User: The target is the sulfurtransferase TusC from an Oceanospirillaceae bacterium, and the binder is a nanobody.
Target sequence: MSTLIVLRSTPYGNTNAKDALDVVLTLAAFEQQPALLYQGLGVQQLLLDASMQSPFKHVGKILGALPMYDVEQVYVDLASMEEYGILPQQLASLPVACHLLTSHQVSDLMHSHQHVMVF
Starting nanobody, the first template: QVQLQESGGGLVQPGGSLRLSCAASGFTFRLYAMGWFRQAPGKEREFVAASMSVVGTTNYADSVKGRFTISTDNAKNTVYLQMNSLNSGDTAVYYCAAGNVVTPDGSRPSYYNYWGQGTQVTVSS

The two are predicted to dock like this:
Amino acid sequence: MSTLIVLRSTPYGNTNAKDALDVVLTLAAFEQQPALLYQGLGVQQLLLDASMQSPFKHVGKILGALPMYDVEQVYVDLASMEEYGILPQQLASLPVACHLLTSHQVSDLMHSHQHVMVF
Amino acid sequence: QVQLQESGGGLVQPGGSLRLSCAASGFTFRLYAMGWFRQAPGKEREFVAASMSVVGTTNYADSVKGRFTISTDNAKNTVYLQMNSLNSGDTAVYYCAAGNVVTPDGSRPSYYNYWGQGTQVTVSS
């Protein structure tokens, strides 16, 4: 696996969440299934669902399409969830399975990819 | 390093029962899904059962629903598979799997990072 997309930005006041997922879909369309890592304030992007306002519905729709493109490596930094008060149960309704990583596992993930893109 | 060790396999007559156990050892971490898969000779590995502790659900393959029961003992970090009313179609190597994944559906092998070596279950008359 050669590309890791890191989502670090708050979902509010910018287009970074959408931009990251657009890159993911583009890579997957060329059969380069990237891994995703939600880290820092980026973990808040996981709480956006179809009940949100229009721009966030688009992000949720793209996330739900990832399994169709065989993008199954979706990782979440557990330390970031704890820092921002996000419980694992809150991720249960997402259309993708989320793999919760310790800080050591996040470091290992970063080192195992040739290309890391941060949004 | 996390290791998964299955036990409880063996030879059993049709209609009989077995209880499989799977204990995790080596490194203690929070497991969000524990699953059982099986593979008969010449066939692909297939899902049997999973316990998704964070979601609080269990899931079973249609072929075993009502006959098999997955359960956990969190104090021992162990998962069990109670297999009742066994038939020849249940003959396979049974694998325990574990992953730190949040999902309501634990049926995909790709969700699991750790796998046991397998234990043979043989149902024969």
Every structure and every binding effect discussed here is a computer prediction, not a measurement. The first variant is Y111D. Y111 sits in the binder's CDR3 and rests against A97, in a loop of the target. What does the change do?

Reply: Computed binding goes up, so Y111D joins the template. D111 makes only slight contact with the target's A97 and H99, but two CDR3 neighbours gain contacts: V102 now meets the target's P88, and P104 meets its P95. Possibly the smaller, polar side chain lets the rest of the loop settle more closely than the bulky ring did.

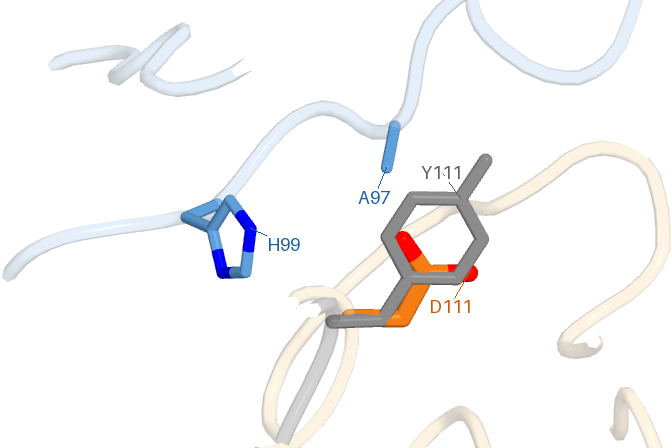
Close-up of Y111D, with the old side chain in gray, the new one in orange and the target's A97 and H99 in blue. Here and below, any dashes link polar atoms that lie close in one sampled model; the discussion ignores those that don't recur across predictions.

User: Next is V54D, in CDR2. V54 lies against P88 and Q89, on a helix of the target. How does aspartate do there?

Reply: Computed binding goes down sharply, and the template keeps V54. D54 has only faint contact with the same two target residues. A likely reason is that a charged side chain is a poor replacement for a nonpolar one beside P88.

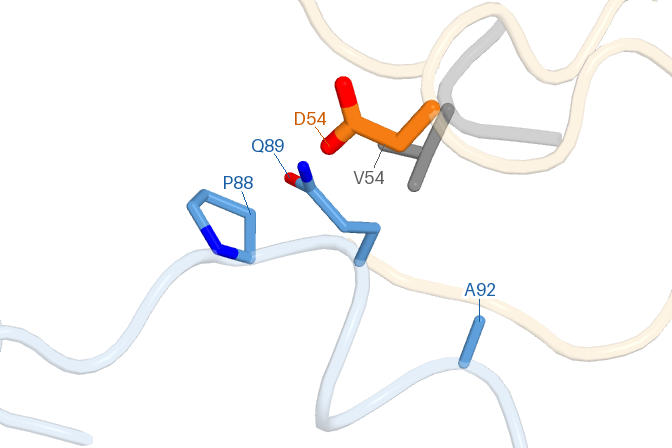
Close-up of V54D, with the target's P88, Q89 and A92.

User: What about V101D? V101 is in CDR3, where it touches the target's A97, C98 and H99.

Reply: This variant also takes a steep drop in computed binding, so V101 stays. The model can't place the binder reliably any more, which leaves no new contacts to interpret. The probable problem is a polar side chain where valine had offered a nonpolar surface to A97 and C98.

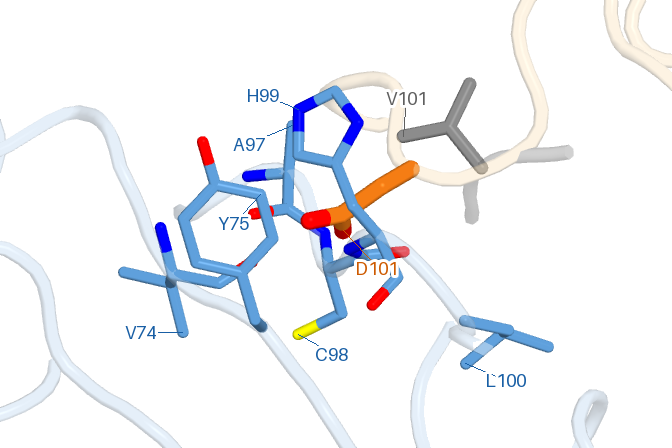
Close-up of V101D, laid onto the earlier design's pose, with the target's V74, Y75, A97, C98, H99 and L100.

User: Now N100Q, one position earlier in CDR3. N100 pairs with the target's L100, backbone to backbone, on a strand. Glutamine carries the same amide group on a longer side chain. Does the swap matter?

Reply: In the prediction it matters a great deal: computed binding falls steeply, and N100 is retained. No dependable placement of the complex emerges, so it isn't possible to say which contacts survive. The two side chains are chemically close, and the contacts don't explain so large an effect.

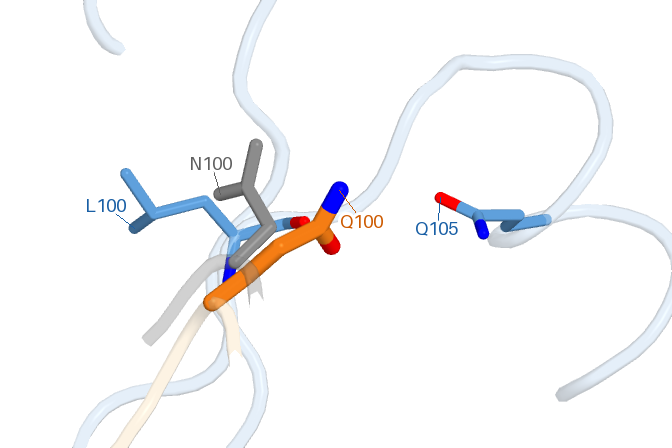
Close-up of N100Q, laid onto the earlier design's pose, with the target's L100 and Q105.

User: Suppose N100Q is joined by a CDR1 change, as F29S/N100Q. F29 touches T102, in a loop of the target, and N100 has the backbone pairing just described.

Reply: Computed binding stays about level with the template, which is left unchanged. The backbone pairing with the target's L100 is present, and the Q100 side chain adds hydrogen bonds to the backbone of L100 and to Q105. S29 has only a light contact with T102. So glutamine is tolerated at 100 in this pairing though not alone; why F29S makes the difference isn't clear from the contacts.

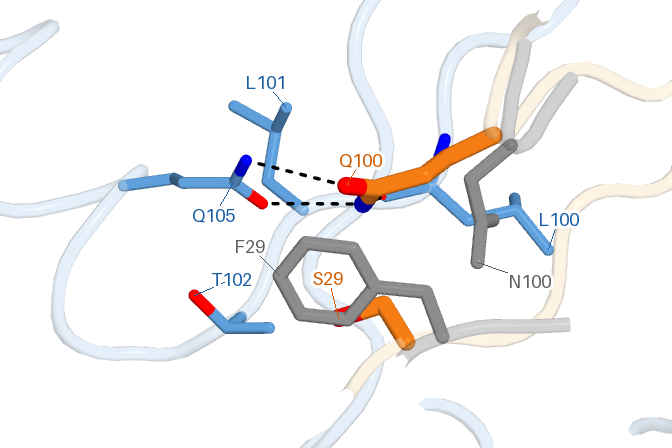
Close-up of F29S/N100Q, with the target's L100, L101, T102 and Q105.

User: Y32R is next. Y32 is in CDR1 and contacts two target residues, P88 and L100. Can arginine take over?

Reply: Not according to the model. Computed binding goes down by a large margin, and the predicted pose is no longer trustworthy. The template keeps its tyrosine. The likely loss is the aromatic ring, which suits nonpolar neighbours such as P88 and L100 better than a charged chain does.

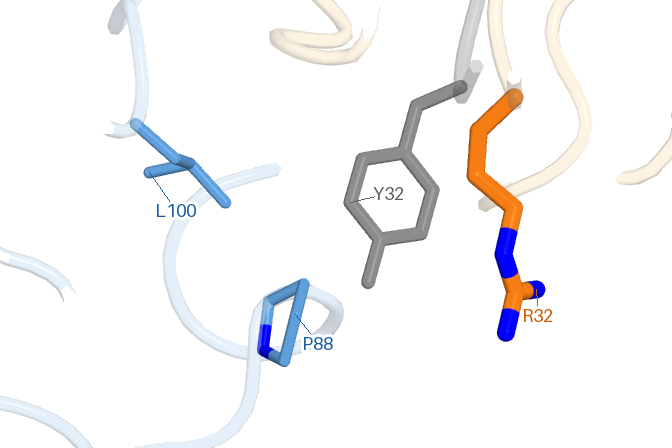
Close-up of Y32R, laid onto the earlier design's pose, with the target's P88 and L100.

User: Then a double change in CDR3, N100L/Y114M. N100 has its backbone pairing with the target's L100, while Y114 lightly touches Q105, on a target helix.

Reply: Computed binding drops heavily, and neither change is kept. With no reliable pose, the new side chains can't be assigned contacts. Both replacements are nonpolar, so some polar character is lost at each position, but the variant can't show which change does the damage, or whether both do.

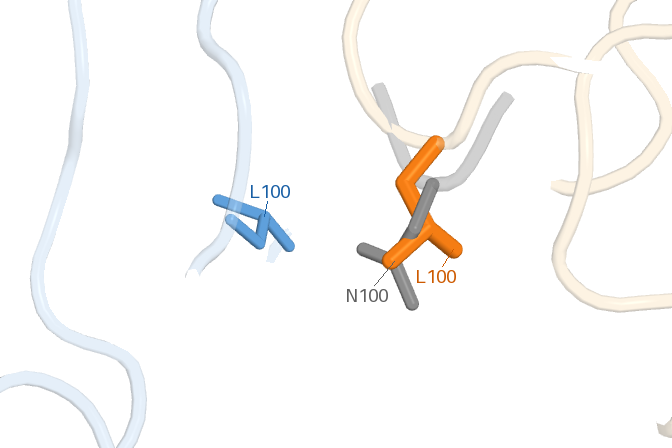
Close-up of N100L, laid onto the earlier design's pose, with the target's L100.

User: How about P104T? P104, in CDR3, sits against P95 and V96 in a loop of the target.

Reply: Computed binding goes down, though less severely than in the previous variant, and P104 remains in the template. T104 has lost P95 and V96 and only grazes the target's A92. Nearby, the binder's S110 loses its hydrogen bond to the target's E72. Threonine is more polar than proline, which may make it a weaker partner for this nonpolar patch.

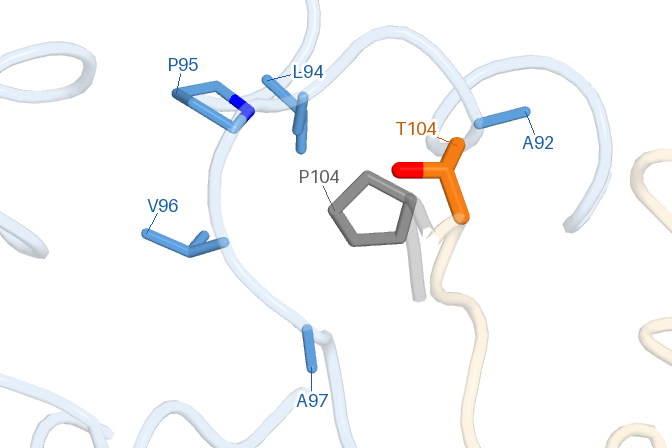
Close-up of P104T, with the target's A92, L94, P95, V96 and A97.

User: The next variant is Y32V/R108I. Y32 contacts the target's P88 and L100. R108, in CDR3, forms a salt bridge with E72, in a loop of the target.

Reply: The result is a severe fall in computed binding, with no pose the model can stand behind. The template keeps both residues. Valine is nonpolar but lacks tyrosine's ring, and isoleucine has no charge to offer E72. Either loss could contribute, and the pair doesn't separate them.

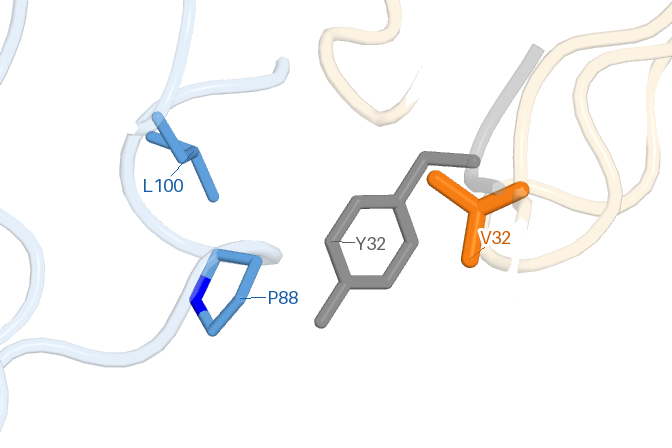
Close-up of Y32V, laid onto the earlier design's pose, with the target's P88 and L100.

User: T103V/R108N changes R108 in a different way. T103, also in CDR3, leans on the target's A97, and R108 holds the salt bridge with E72.

Reply: Computed binding again goes down sharply, and the template is unchanged. V103 still rests on A97, whereas N108 has no lasting contact with the target. P104 also loses P95, and S110 its hydrogen bond to E72. Asparagine is polar but uncharged, so it can't replace the salt bridge; that is a plausible cause, though T103V came along with it.

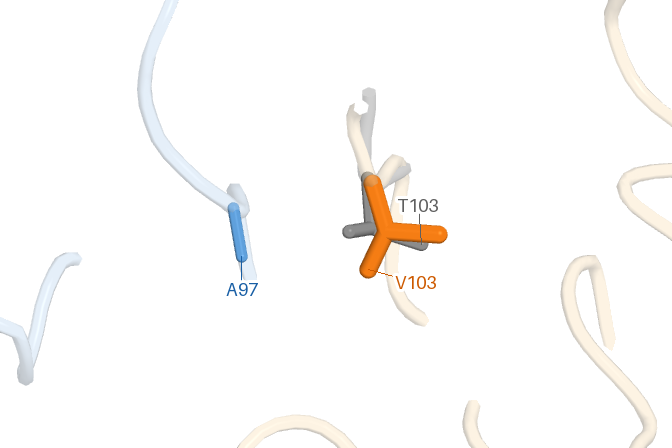
Close-up of T103V, with the target's A97.

User: Here is R108 changed by itself: R108P. The residue at stake is still the one in the salt bridge with the target's E72.

Reply: On its own, this change brings a large drop in computed binding, and the model finds no pose it can trust. R108 stays. Proline carries no charge, so the attraction to the negative E72 is gone, which is the likeliest reason. The two earlier variants that removed this arginine fit the same reading.

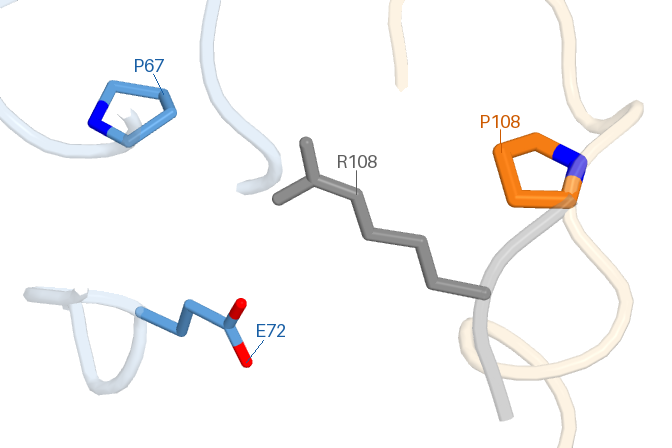
Close-up of R108P, with the target's P67 and E72.

User: Now F29M/D111F. In the template F29 touches the target's T102, and D111 makes slight contact with A97 and H99.

Reply: Computed binding goes down, and neither change is carried forward. M29 only brushes T102 and Q105, while F111 lies against A97. Meanwhile V102 loses P88, P104 loses P95, and S110 loses its hydrogen bond to E72. A bulky ring at 111 may disturb its neighbours, but F29M could also play a part.

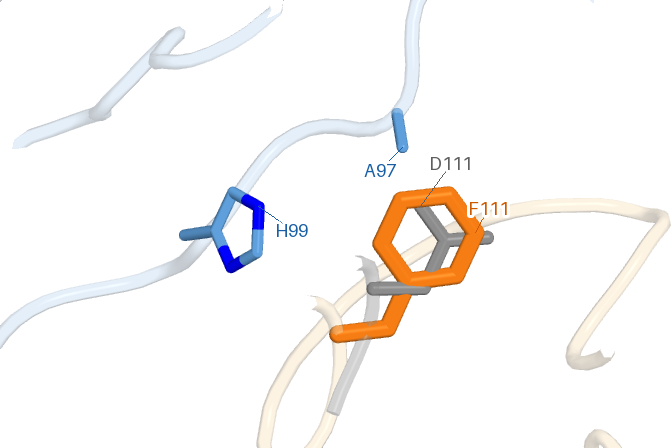
Close-up of D111F, with the target's A97 and H99.

User: What if V101 becomes asparagine, V101N? The valine touches the target's A97, C98 and H99, and this replacement is polar without being charged.

Reply: Computed binding falls far below the template's, so the valine stays. As with V101D, no pose can be relied on. Since a neutral side chain fares no better than a charged one, polarity itself looks like the problem here, rather than charge alone.

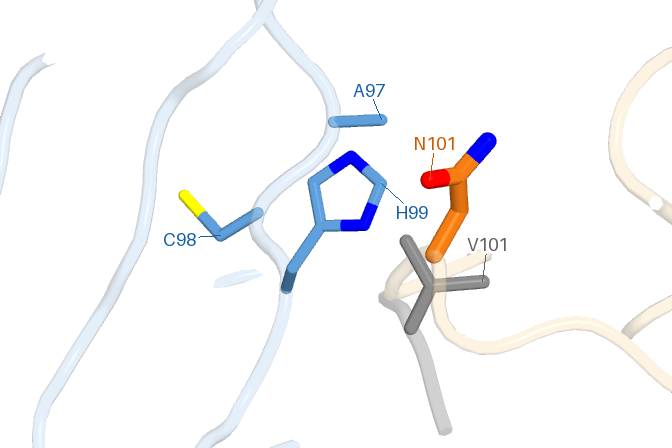
Close-up of V101N, with the target's A97, C98 and H99.

User: Consider D111G/Y114R. D111 has its slight contact with the target's A97 and H99, and Y114 a light one with Q105.

Reply: Computed binding goes down sharply, and the template carries on without either change. The binder sits differently on the target, and neither G111 nor R114 keeps a steady contact. Glycine removes the side chain at 111 and arginine puts a charge at 114, but nothing here tells which one shifts the pose.

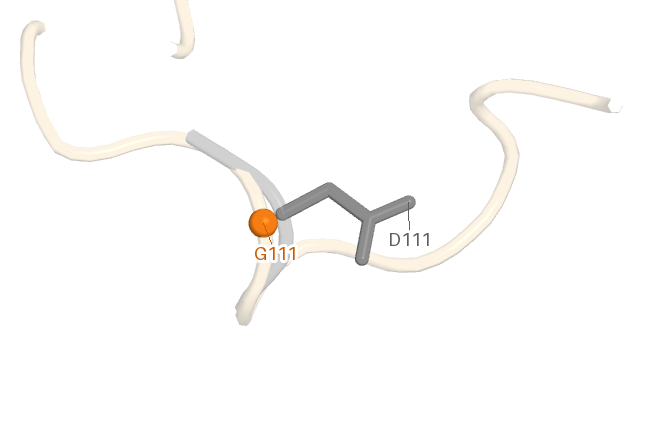
Close-up of D111G, with the old binder laid onto the new pose and no target residue close enough to be drawn.

User: Next comes S110D/D111Y. S110 has a hydrogen bond to the target's E72, and its backbone has another to H99. D111 lightly touches A97 and H99, and the change returns it to the starting tyrosine.

Reply: Computed binding goes down, and the template holds. D110 places a negative charge near E72, which is also negative, so repulsion is likely. Y111 regains A97 and the binder's V55 gains the target's A92, but V102 loses P88 and P104 loses P95. Those last two contacts had appeared with Y111D, so both changes may contribute.

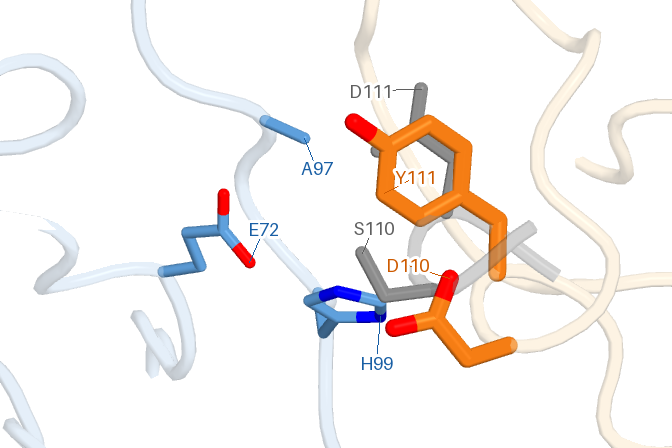
Close-up of S110D/D111Y, with the target's E72, A97 and H99.

User: D111N keeps nearly the same size and shape but removes the charge. D111 has only its slight contact with the target's A97 and H99. What happens?

Reply: Computed binding goes up, and N111 enters the template. Its own contacts stay as slight as before. What is new is next door in the model, where the side chain of the binder's N100 now hydrogen-bonds to the backbone of the target's L100. It seems that position 111 favors a compact polar side chain and doesn't need the negative charge.

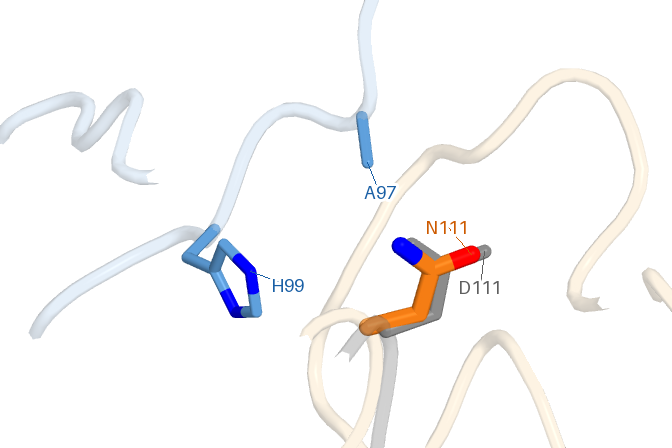
Close-up of D111N, with the target's A97 and H99.

User: On that updated template, try R30S/N113T. R30 is in CDR1 and N113 in CDR3, and neither has a steady contact with the target.

Reply: Computed binding goes up again, and both changes are carried forward. S30 still has no lasting contact, while T113 lightly touches the target's H99. That small gain hardly accounts for the result, and the two changes weren't separated, so the credit can't be assigned.

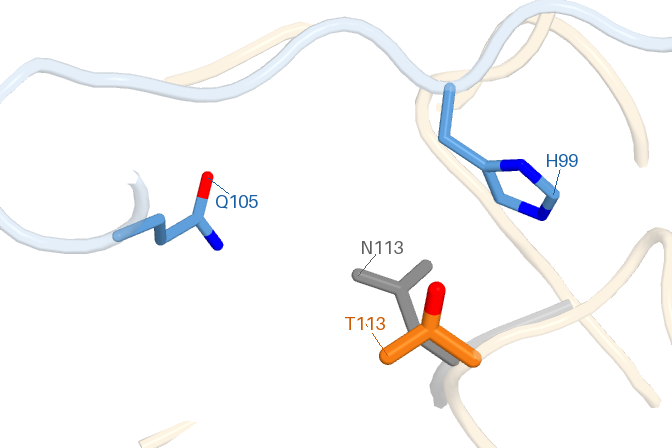
Close-up of N113T, with the target's H99 and Q105.

User: Last, S110G. The S110 side chain contacts and hydrogen-bonds to the target's E72, and its backbone hydrogen-bonds to H99.

Reply: Computed binding goes down, so S110 stays. G110 keeps the backbone hydrogen bond to H99 but has no side chain to reach E72. P104 also loses P95 and V96. The missing hydroxyl is the likely reason.

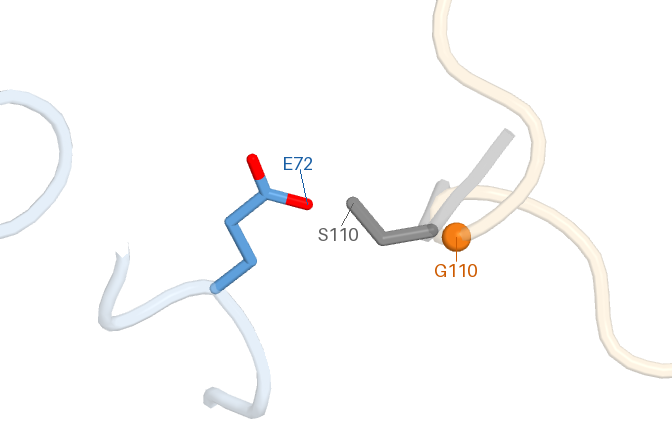
Close-up of S110G, with the target's E72.

User: Which design is the overall best, then?

Reply: It is the template that includes R30S/N113T. Compared with the start, it carries R30S, Y111N (reached by way of aspartate) and N113T, and its computed binding is far higher.
Best design: QVQLQESGGGLVQPGGSLRLSCAASGFTFSLYAMGWFRQAPGKEREFVAASMSVVGTTNYADSVKGRFTISTDNAKNTVYLQMNSLNSGDTAVYYCAAGNVVTPDGSRPSNYTYWGQGTQVTVSS

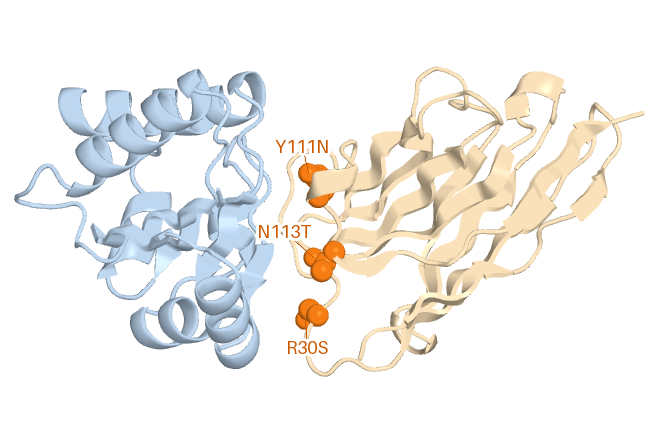
The whole final complex, with the target in pale blue, the binder in pale orange and the side chains that differ from the start as orange spheres.

User: What does this target want from a binder?

Reply: The predictions favor a nonpolar core with a charged anchor beside it. At 101, keep a nonpolar side chain such as valine against the target's A97 and C98; both polar replacements fail in the model. V54 also looks best left nonpolar beside P88, although only aspartate was tried. Y32 appears to need its aromatic ring against P88 and L100: arginine alone does badly, as does valine, though that came with another change.

At 108, the predictions favor a positive charge facing E72, since all three uncharged replacements coincide with large drops, one of them on its own. S110 helps at the same spot with a small hydroxyl. Avoid glycine there, and probably a negative charge too. P104 suits P95 and V96 better than threonine does.

Position 111 favors a small polar side chain, with asparagine ahead of aspartate. Aromatic rings look unfavorable there, as does glycine, though on the later templates each was tested only alongside another change. N100 is best kept: glutamine holds level only together with F29S. The separate roles of positions 29, 30, 103, 113 and 114 remain open.